# Nanobody variants against the chaperone modulatory protein CbpM

Target, CbpM from Alphaproteobacteria: MIEHFSEEEVITTITRLSRDQLVRFIEAEFVRPDRSETGYVFRRIDIARLELLCDLSFDLDLDETALGVVISLIDQLHTAHQERLAIERAIQALPADVHARILESLNAS

Starting nanobody: QLQLVESGGGLVQAGGSMRLSCAASRNFNPLKWGWHRQAPGKQRELVAKIIFGALLYADSVKGRFTISRDNTKNTVYLQMNSLKVEDTAVYYCAALLLPDLEWYWGQGTQVTVSS

Here is the predicted structure of the unmutated complex.
Amino acid sequence: MIEHFSEEEVITTITRLSRDQLVRFIEAEFVRPDRSETGYVFRRIDIARLELLCDLSFDLDLDETALGVVISLIDQLHTAHQERLAIERAIQALPADVHARILESLNAS
Amino acid sequence: QLQLVESGGGLVQAGGSMRLSCAASRNFNPLKWGWHRQAPGKQRELVAKIIFGALLYADSVKGRFTISRDNTKNTVYLQMNSLKVEDTAVYYCAALLLPDLEWYWGQGTQVTVSS
Repeated sequence: MIEHFSEEEVITTITRLSRDQLVRFIEAEFVRPDRSETGYVFRRIDIARLELLCDLSFDLDLDETALGVVISLIDQLHTAHQERLAIERAIQALPADVHARILESLNAS
Repeated sequence: QLQLVESGGGLVQAGGSMRLSCAASRNFNPLKWGWHRQAPGKQRELVAKIIFGALLYADSVKGRFTISRDNTKNTVYLQMNSLKVEDTAVYYCAALLLPDLEWYWGQGTQVTVSS
């Protein structure tokens, strides 16, 4: 299974996405592919993100400003989720009795 | 772990109707939730989806298929009317979840439309 996609493979895979629109999404930082000697390198998550951008733009008629708002909120949700997971890992490293008391306190609130 | 379970597939005559169901194993709030299908020798294609409350359909099924959701049952439905032989495929339930944009797929259910 190929984990990385070239710009040409992206345009072939996402048939609704024009090259001009892809460039605009990159310039707006709605997607941030890696760079290599031969151009952009897209991961599978970048493909999912581009498909979402196409859904929002073409199916829901969101303009570039609205796309920016949605992408910003999605990124903030990801960050918040990662912070929660880090806290959970820190709690799991505590002695079992402390861990249980913290969880009990959180549920009682 | 989230699981999606399809039901309702089977054999039906052309012109007939059939309803597919896809139940989620827990409460969840997907970004996209819907149906794809794959006919023998063909690529998997979108059939219908719900995205941010909007209902969207492939051109080949517009006017014949209806997608709906029952949040109290964590279930999405596909009502298929005026079925054609070309609708024969394995139908997959799929959902895209935030924040990591992860896809979850069901096992698929066979729909066979005979002439």

The site was mostly helical. The target presented hydrophobic side chains (Ile45, Ala48, Leu52, Leu56, Leu60, Val70, Ile74, Leu77) and acidic ones (Glu51, Asp55, Asp59), along with Arg49, His78, His81 and the loop residue Arg16. Numbering runs sequentially along each chain and follows no antibody scheme.

All structures and binding effects described here were computed and, however plausible, were never measured. Each variant was compared with the best design so far, called the parent sequence, and its edits were carried forward only where stated.

1. K32Y and I51W made the modelled interaction far weaker. In the starting nanobody, Lys32 of CDR1 formed a salt bridge with target Asp55, while Ile51 of CDR2 lay against that same aspartate. The variant had no reliable pose. Lost charge, crowding by the new rings, or both may have been responsible.

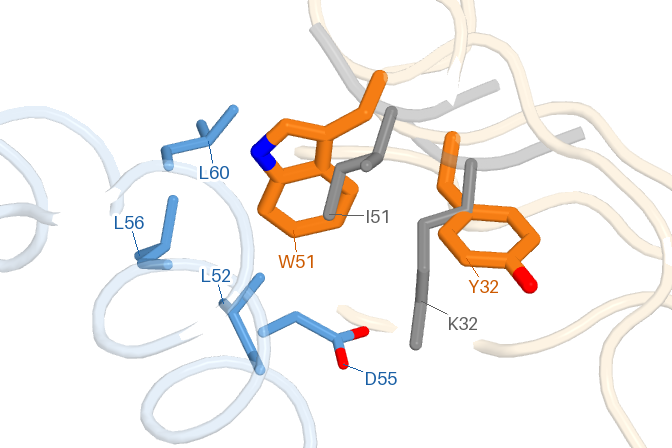
I51W and K32Y, with old side chains in gray, new ones in orange, and target Leu52, Asp55, Leu56 and Leu60 in blue. Here and below, any dashes link polar atoms that lie close in one sampled model; a bond that most other predictions lack is treated as absent in the text.

2. With L31V, I51L, L56V and P99Y, computed binding went up, and all four edits were kept. In CDR3, Tyr99 retained the proline's packing against target Leu77 and His81 and made a backbone hydrogen bond to His78. Binder Leu51 reached target Leu60 as well as Asp55, and binder Trp103 gained a hydrogen bond to target Glu51. Together these gains apparently outweighed looser packing at target Ile45, Leu52 and Ile74.

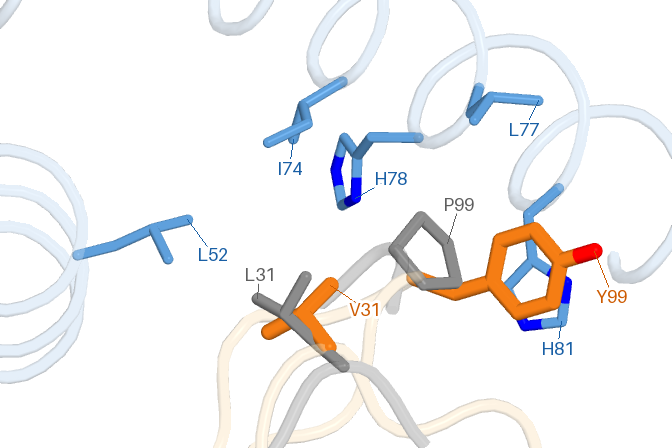
P99Y and L31V beside target Leu52, Ile74, Leu77, His78 and His81.

3. L55P and D100T were predicted to strengthen binding and joined the parent sequence. Binder position 55 had no stable contact before or after, and Thr100, like the aspartate it replaced, only grazed target Ile45. The hydrogen bond to target Glu51 disappeared, so the contacts did not explain the gain.

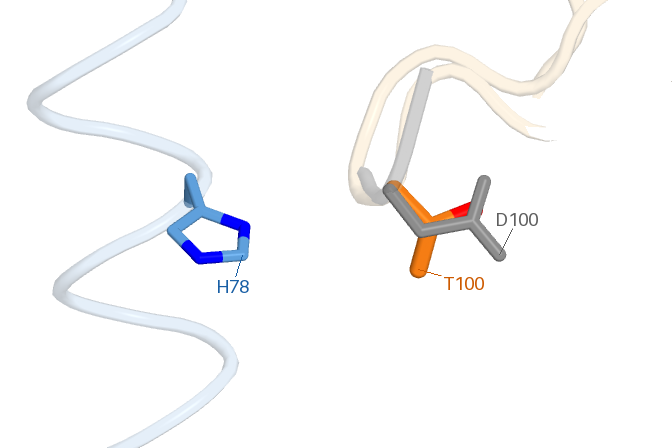
D100T near target His78.

4. L51Y, L98T, Y99N and W103R sent computed binding sharply down. In the parent sequence, Leu98 and Tyr99 covered target Leu77, and binder Leu51 rested on target Asp55 and Leu60. Smaller polar residues in CDR3 probably gave up hydrophobic packing, but without a dependable pose the cause remained open.

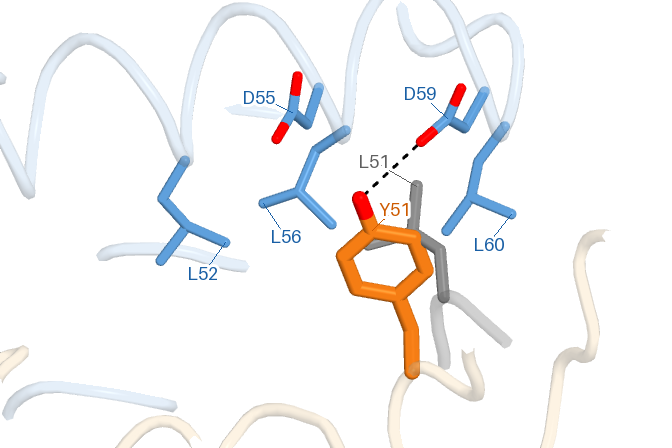
L51Y among target Leu52, Asp55, Leu56, Asp59 and Leu60.

5. After K49Y and Y99T, the modelled interaction got weaker. Binder Lys49 had formed salt bridges with target Asp55 and Asp59, whereas tyrosine offered only a hydrogen bond to Asp59. Binder Thr99 kept the backbone bond to target His78 but no longer reached Leu77. These losses seemed to outweigh any relief from removing a positive charge near target Arg16.

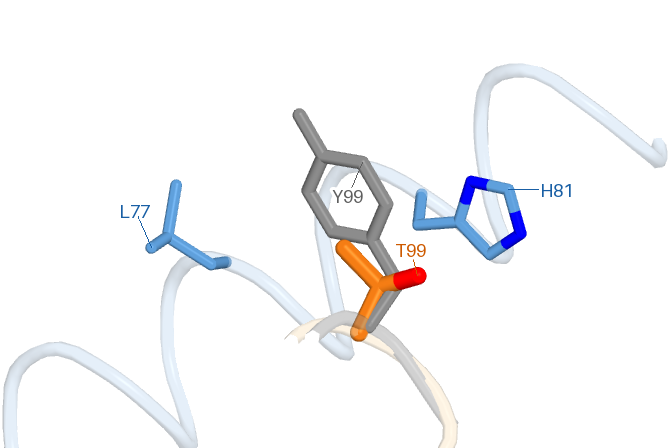
Y99T beside target Leu77 and His81.

6. V31Y, T100L and L101R were predicted to weaken binding greatly. Binder Leu101 had lain against target Arg49, while the new arginine merely brushed target Ala48, perhaps because the positive charges repelled. The nanobody shifted and lost its backbone bond to target His78. Binder Tyr31 still met target Leu52, and binder Leu100 found no lasting partner.

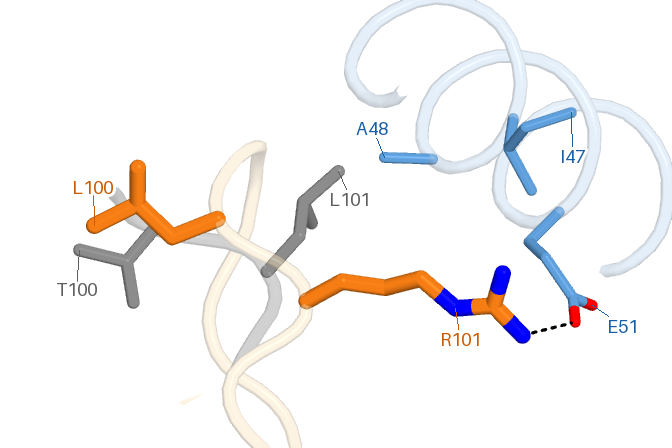
L101R and T100L near target Ile47, Ala48 and Glu51, with the old binder overlaid on the new pose.

7. Computed binding fell steeply with K32Y and L101V. The edits removed the lysine that paired with target Asp55 and shortened the leucine that met target Arg49, and no convincing pose emerged. As binder Leu51 was unchanged, the result pointed more firmly to Lys32, although L101V could have contributed.

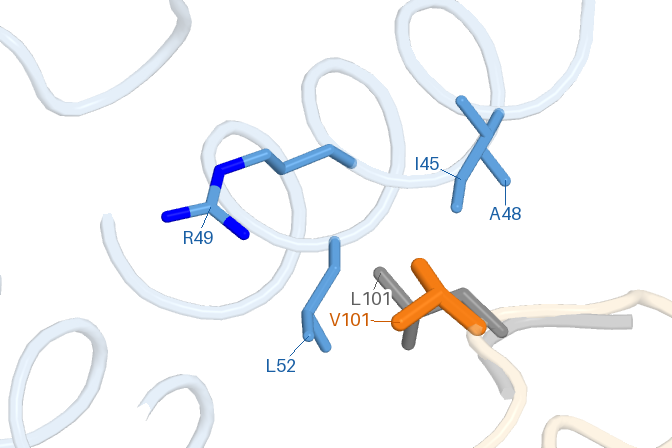
L101V beside target Ile45, Ala48, Arg49 and Leu52.

8. K32Y, L51D and A54W left the modelled interaction much weaker. The variant could not be placed reliably. Besides removing the lysine, it put an aspartate where binder Leu51 had touched target Asp55 and Leu60, a setting likely to disfavor negative charge.

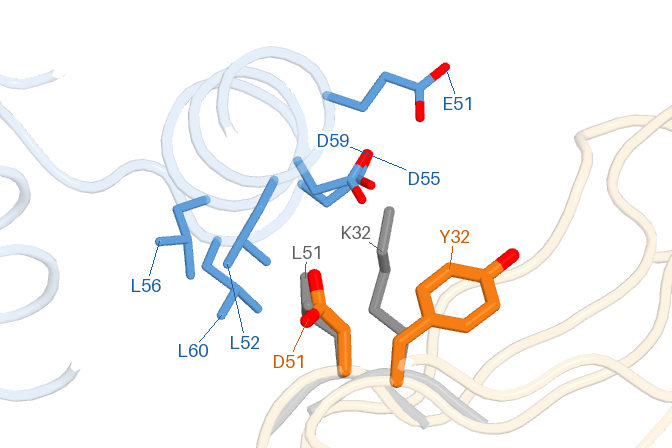
L51D and K32Y overlaid on the earlier pose, near target Glu51, Asp55, Asp59 and Leu60.

9. For K32L, L51R, F52W and V56R, computed binding went far down. The original residues had contacted target Asp55, Leu56, Asp59 and Leu60, and no trustworthy pose replaced that arrangement. Arginines might seem suited to this acidic stretch, but the placement of charge and the fit against the leucines probably mattered more than net charge.

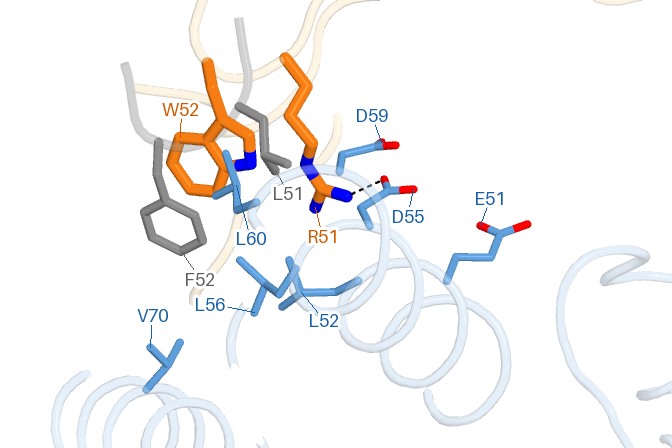
L51R and F52W among target Asp55, Leu56, Asp59, Leu60 and Val70.

10. V31F and F52Y were predicted to weaken binding substantially. Binder Phe31 spread beyond target Leu52 onto Asp55, Leu56 and Leu60. However, binder Tyr52 lost the phenylalanine's hold on target Leu56, and binder Leu51 traded target Asp55 for Asp59. The larger residue at 31 may have displaced its neighbors, or the new hydroxyl may have been costly to bury.

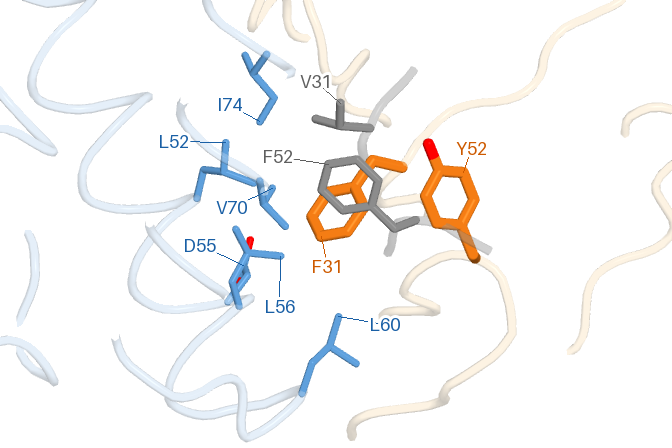
V31F and F52Y beside target Leu52, Asp55, Leu56 and Leu60.

11. The modelled interaction became far weaker with K49H, L51R and Y99I. Histidine, shorter than lysine and mostly neutral, was unlikely to preserve the salt bridges to target Asp55 and Asp59. The side chains that had packed against target Leu60 and His81 changed too, and no reliable pose was available to separate the effects.

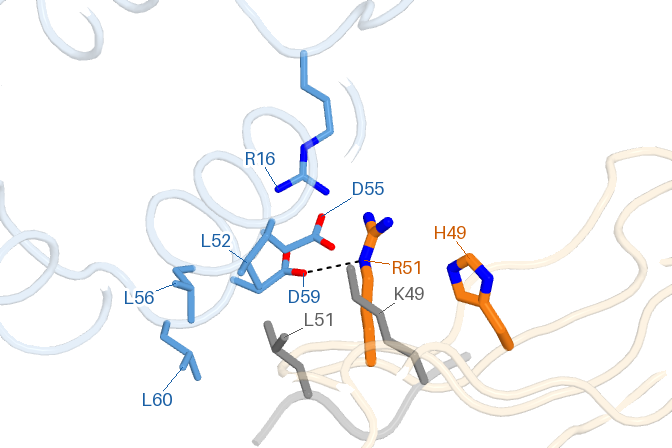
L51R and K49H near target Arg16, Asp55, Asp59 and Leu60.

12. P30A, F52L, V56I and W103Y left computed binding about the same. Binder Leu52 touched target Leu56 more lightly than phenylalanine had, while binder Ile56 maintained the packing against target Asp59. Binder positions 30 and 103 had little or no contact either way, which may explain their tolerance.

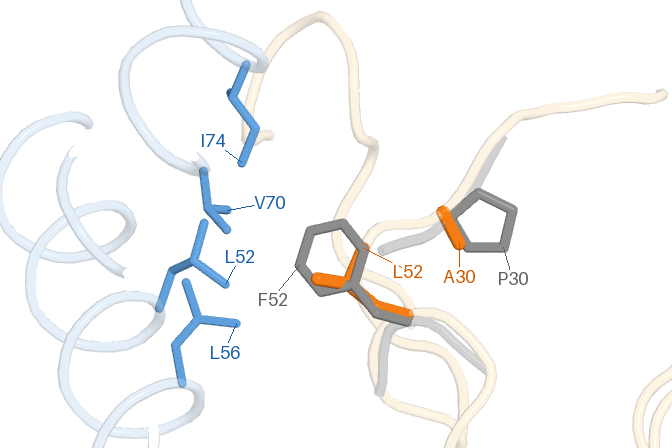
F52L and P30A with target Leu52, Leu56, Val70 and Ile74.

13. W33I and F52L made little difference to the modelled interaction. Neither residue at binder position 33 engaged the target steadily, and binder Leu52 took over the packing against target Leu56. An aromatic ring at 52 appeared dispensable in this parent sequence.

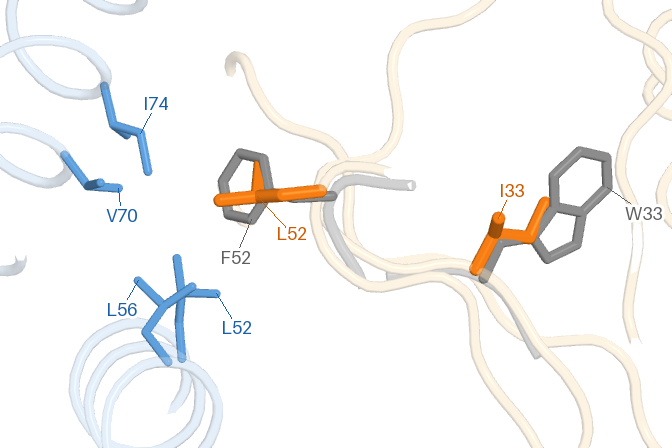
F52L and W33I with target Leu52, Leu56, Val70 and Ile74.

14. N29D, A54V and W103E made the modelled interaction stronger and were carried forward. Binder Val54 settled against target Leu60, which alanine had scarcely reached, a plausible hydrophobic gain. Binder Asp29 made no stable contact, and Glu103 sat near the like-charged target Glu51, so their contacts suggested no benefit. None of the edits was tested alone.

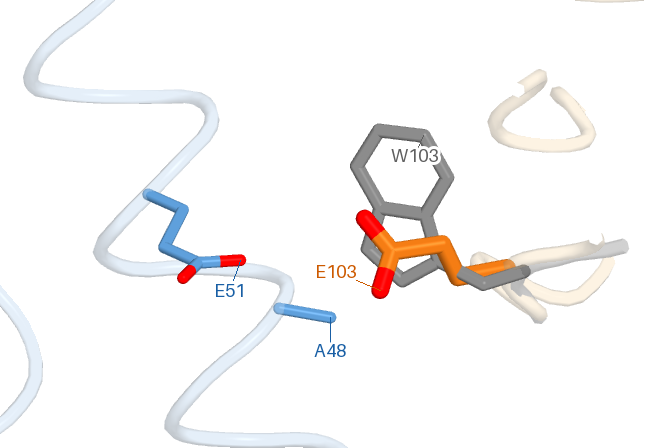
W103E beside target Ala48 and Glu51.

15. With L51I, F52L, L96I and L101F, computed binding went down. Binder Phe101 added contacts with target Ala48 and His78, but the backbone bond to His78 was lost. The other edits removed packing at target Leu60 and Leu52 and loosened it at Leu56 and Val70. Shape seemed to matter even among similar hydrophobic residues.

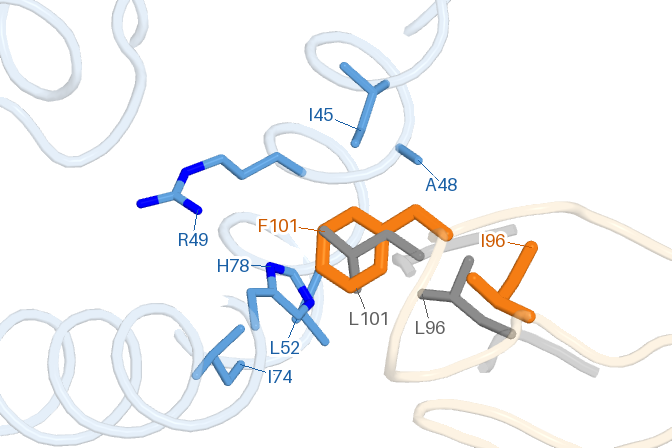
L101F and L96I among target Ile45, Ala48, Arg49, Leu52 and His78.

16. K49V, L51R, F52I and Y99D were predicted to weaken binding severely. Valine could not replace the salt bridges to target Asp55 and Asp59, and charged residues now stood in for the side chains that had covered target Leu60 and Leu77. Any of these changes might have accounted for the lack of a settled pose.

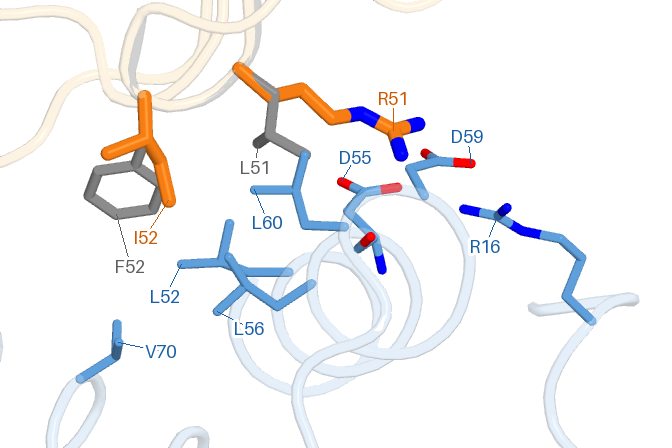
L51R and F52I overlaid on the earlier pose, near target Asp55, Leu56, Leu60 and Val70.

17. F28I, F52L and V56T lowered computed binding. Binder Phe52 had rested on target Leu56 and Val70, whereas leucine only skimmed target Leu56 and Leu60. The more polar binder Thr56 hardly reached target Asp59, and binder position 28 made no steady contact. Looser CDR2 packing was a likely cause, despite some added contacts elsewhere.

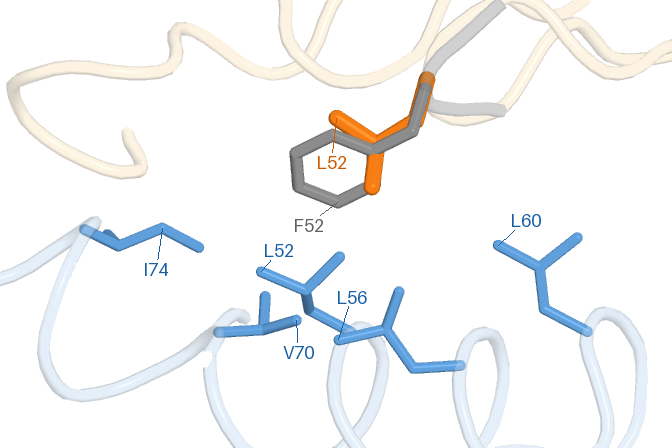
F52L among target Leu52, Leu56, Leu60, Val70 and Ile74.

18. Following K32N, L51W and V54G, the modelled interaction was far weaker. Asparagine lacked the charge to pair with target Asp55, glycine had no side chain for target Leu60, and tryptophan may have been too bulky between them. No credible pose was found.

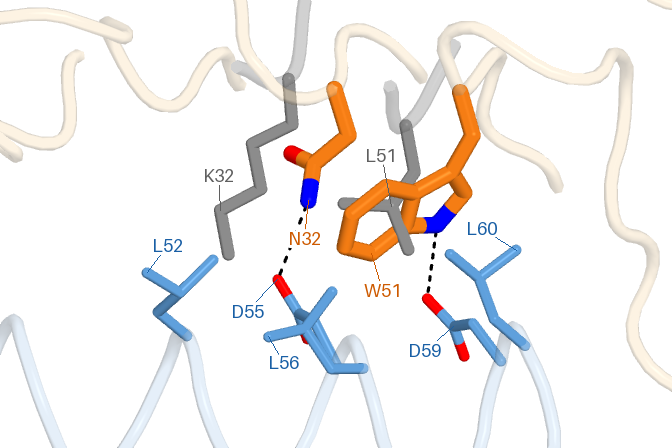
L51W and K32N beside target Leu52, Asp55, Leu56, Asp59 and Leu60.

The best design was variant 14, which carried N29D, L31V, I51L, A54V, L55P, L56V, P99Y, D100T and W103E. Its computed binding was far stronger than that of the starting nanobody, and its interface was predicted with moderate confidence.

Final nanobody: QLQLVESGGGLVQAGGSMRLSCAASRNFDPVKWGWHRQAPGKQRELVAKILFGVPVYADSVKGRFTISRDNTKNTVYLQMNSLKVEDTAVYYCAALLLYTLEEYWGQGTQVTVSS

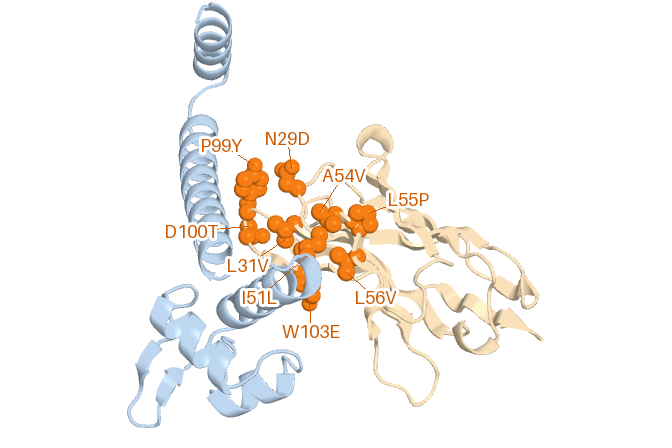
The final complex, with the target in pale blue, the binder in pale orange and side chains that differ from the start as orange spheres.

Overall, the predictions favored lysines at binder positions 32 and 49, facing target Asp55 and Asp59, with closely fitted hydrophobic residues around them. In CDR2, binder Leu51 and Val54 covered target Leu60, binder Val56 met target Asp59, and binder Phe52 lay on target Leu56 and Val70. Leucine at 52 was tolerated in one parent sequence but accompanied losses in the next. In CDR3, the predictions favored leucines at 96, 98 and 101 for target Leu52, Leu77 and the Ile45 and Arg49 patch, respectively. They also favored binder Tyr99, which spanned target Leu77 and His81 with a backbone bond to His78.

The predictions argued against replacing either lysine, placing aromatic or charged residues at binder position 51, putting a ring at 31, or exchanging Tyr99 or Leu101. Because the edits always came in groups, each of these preferences remained an inference.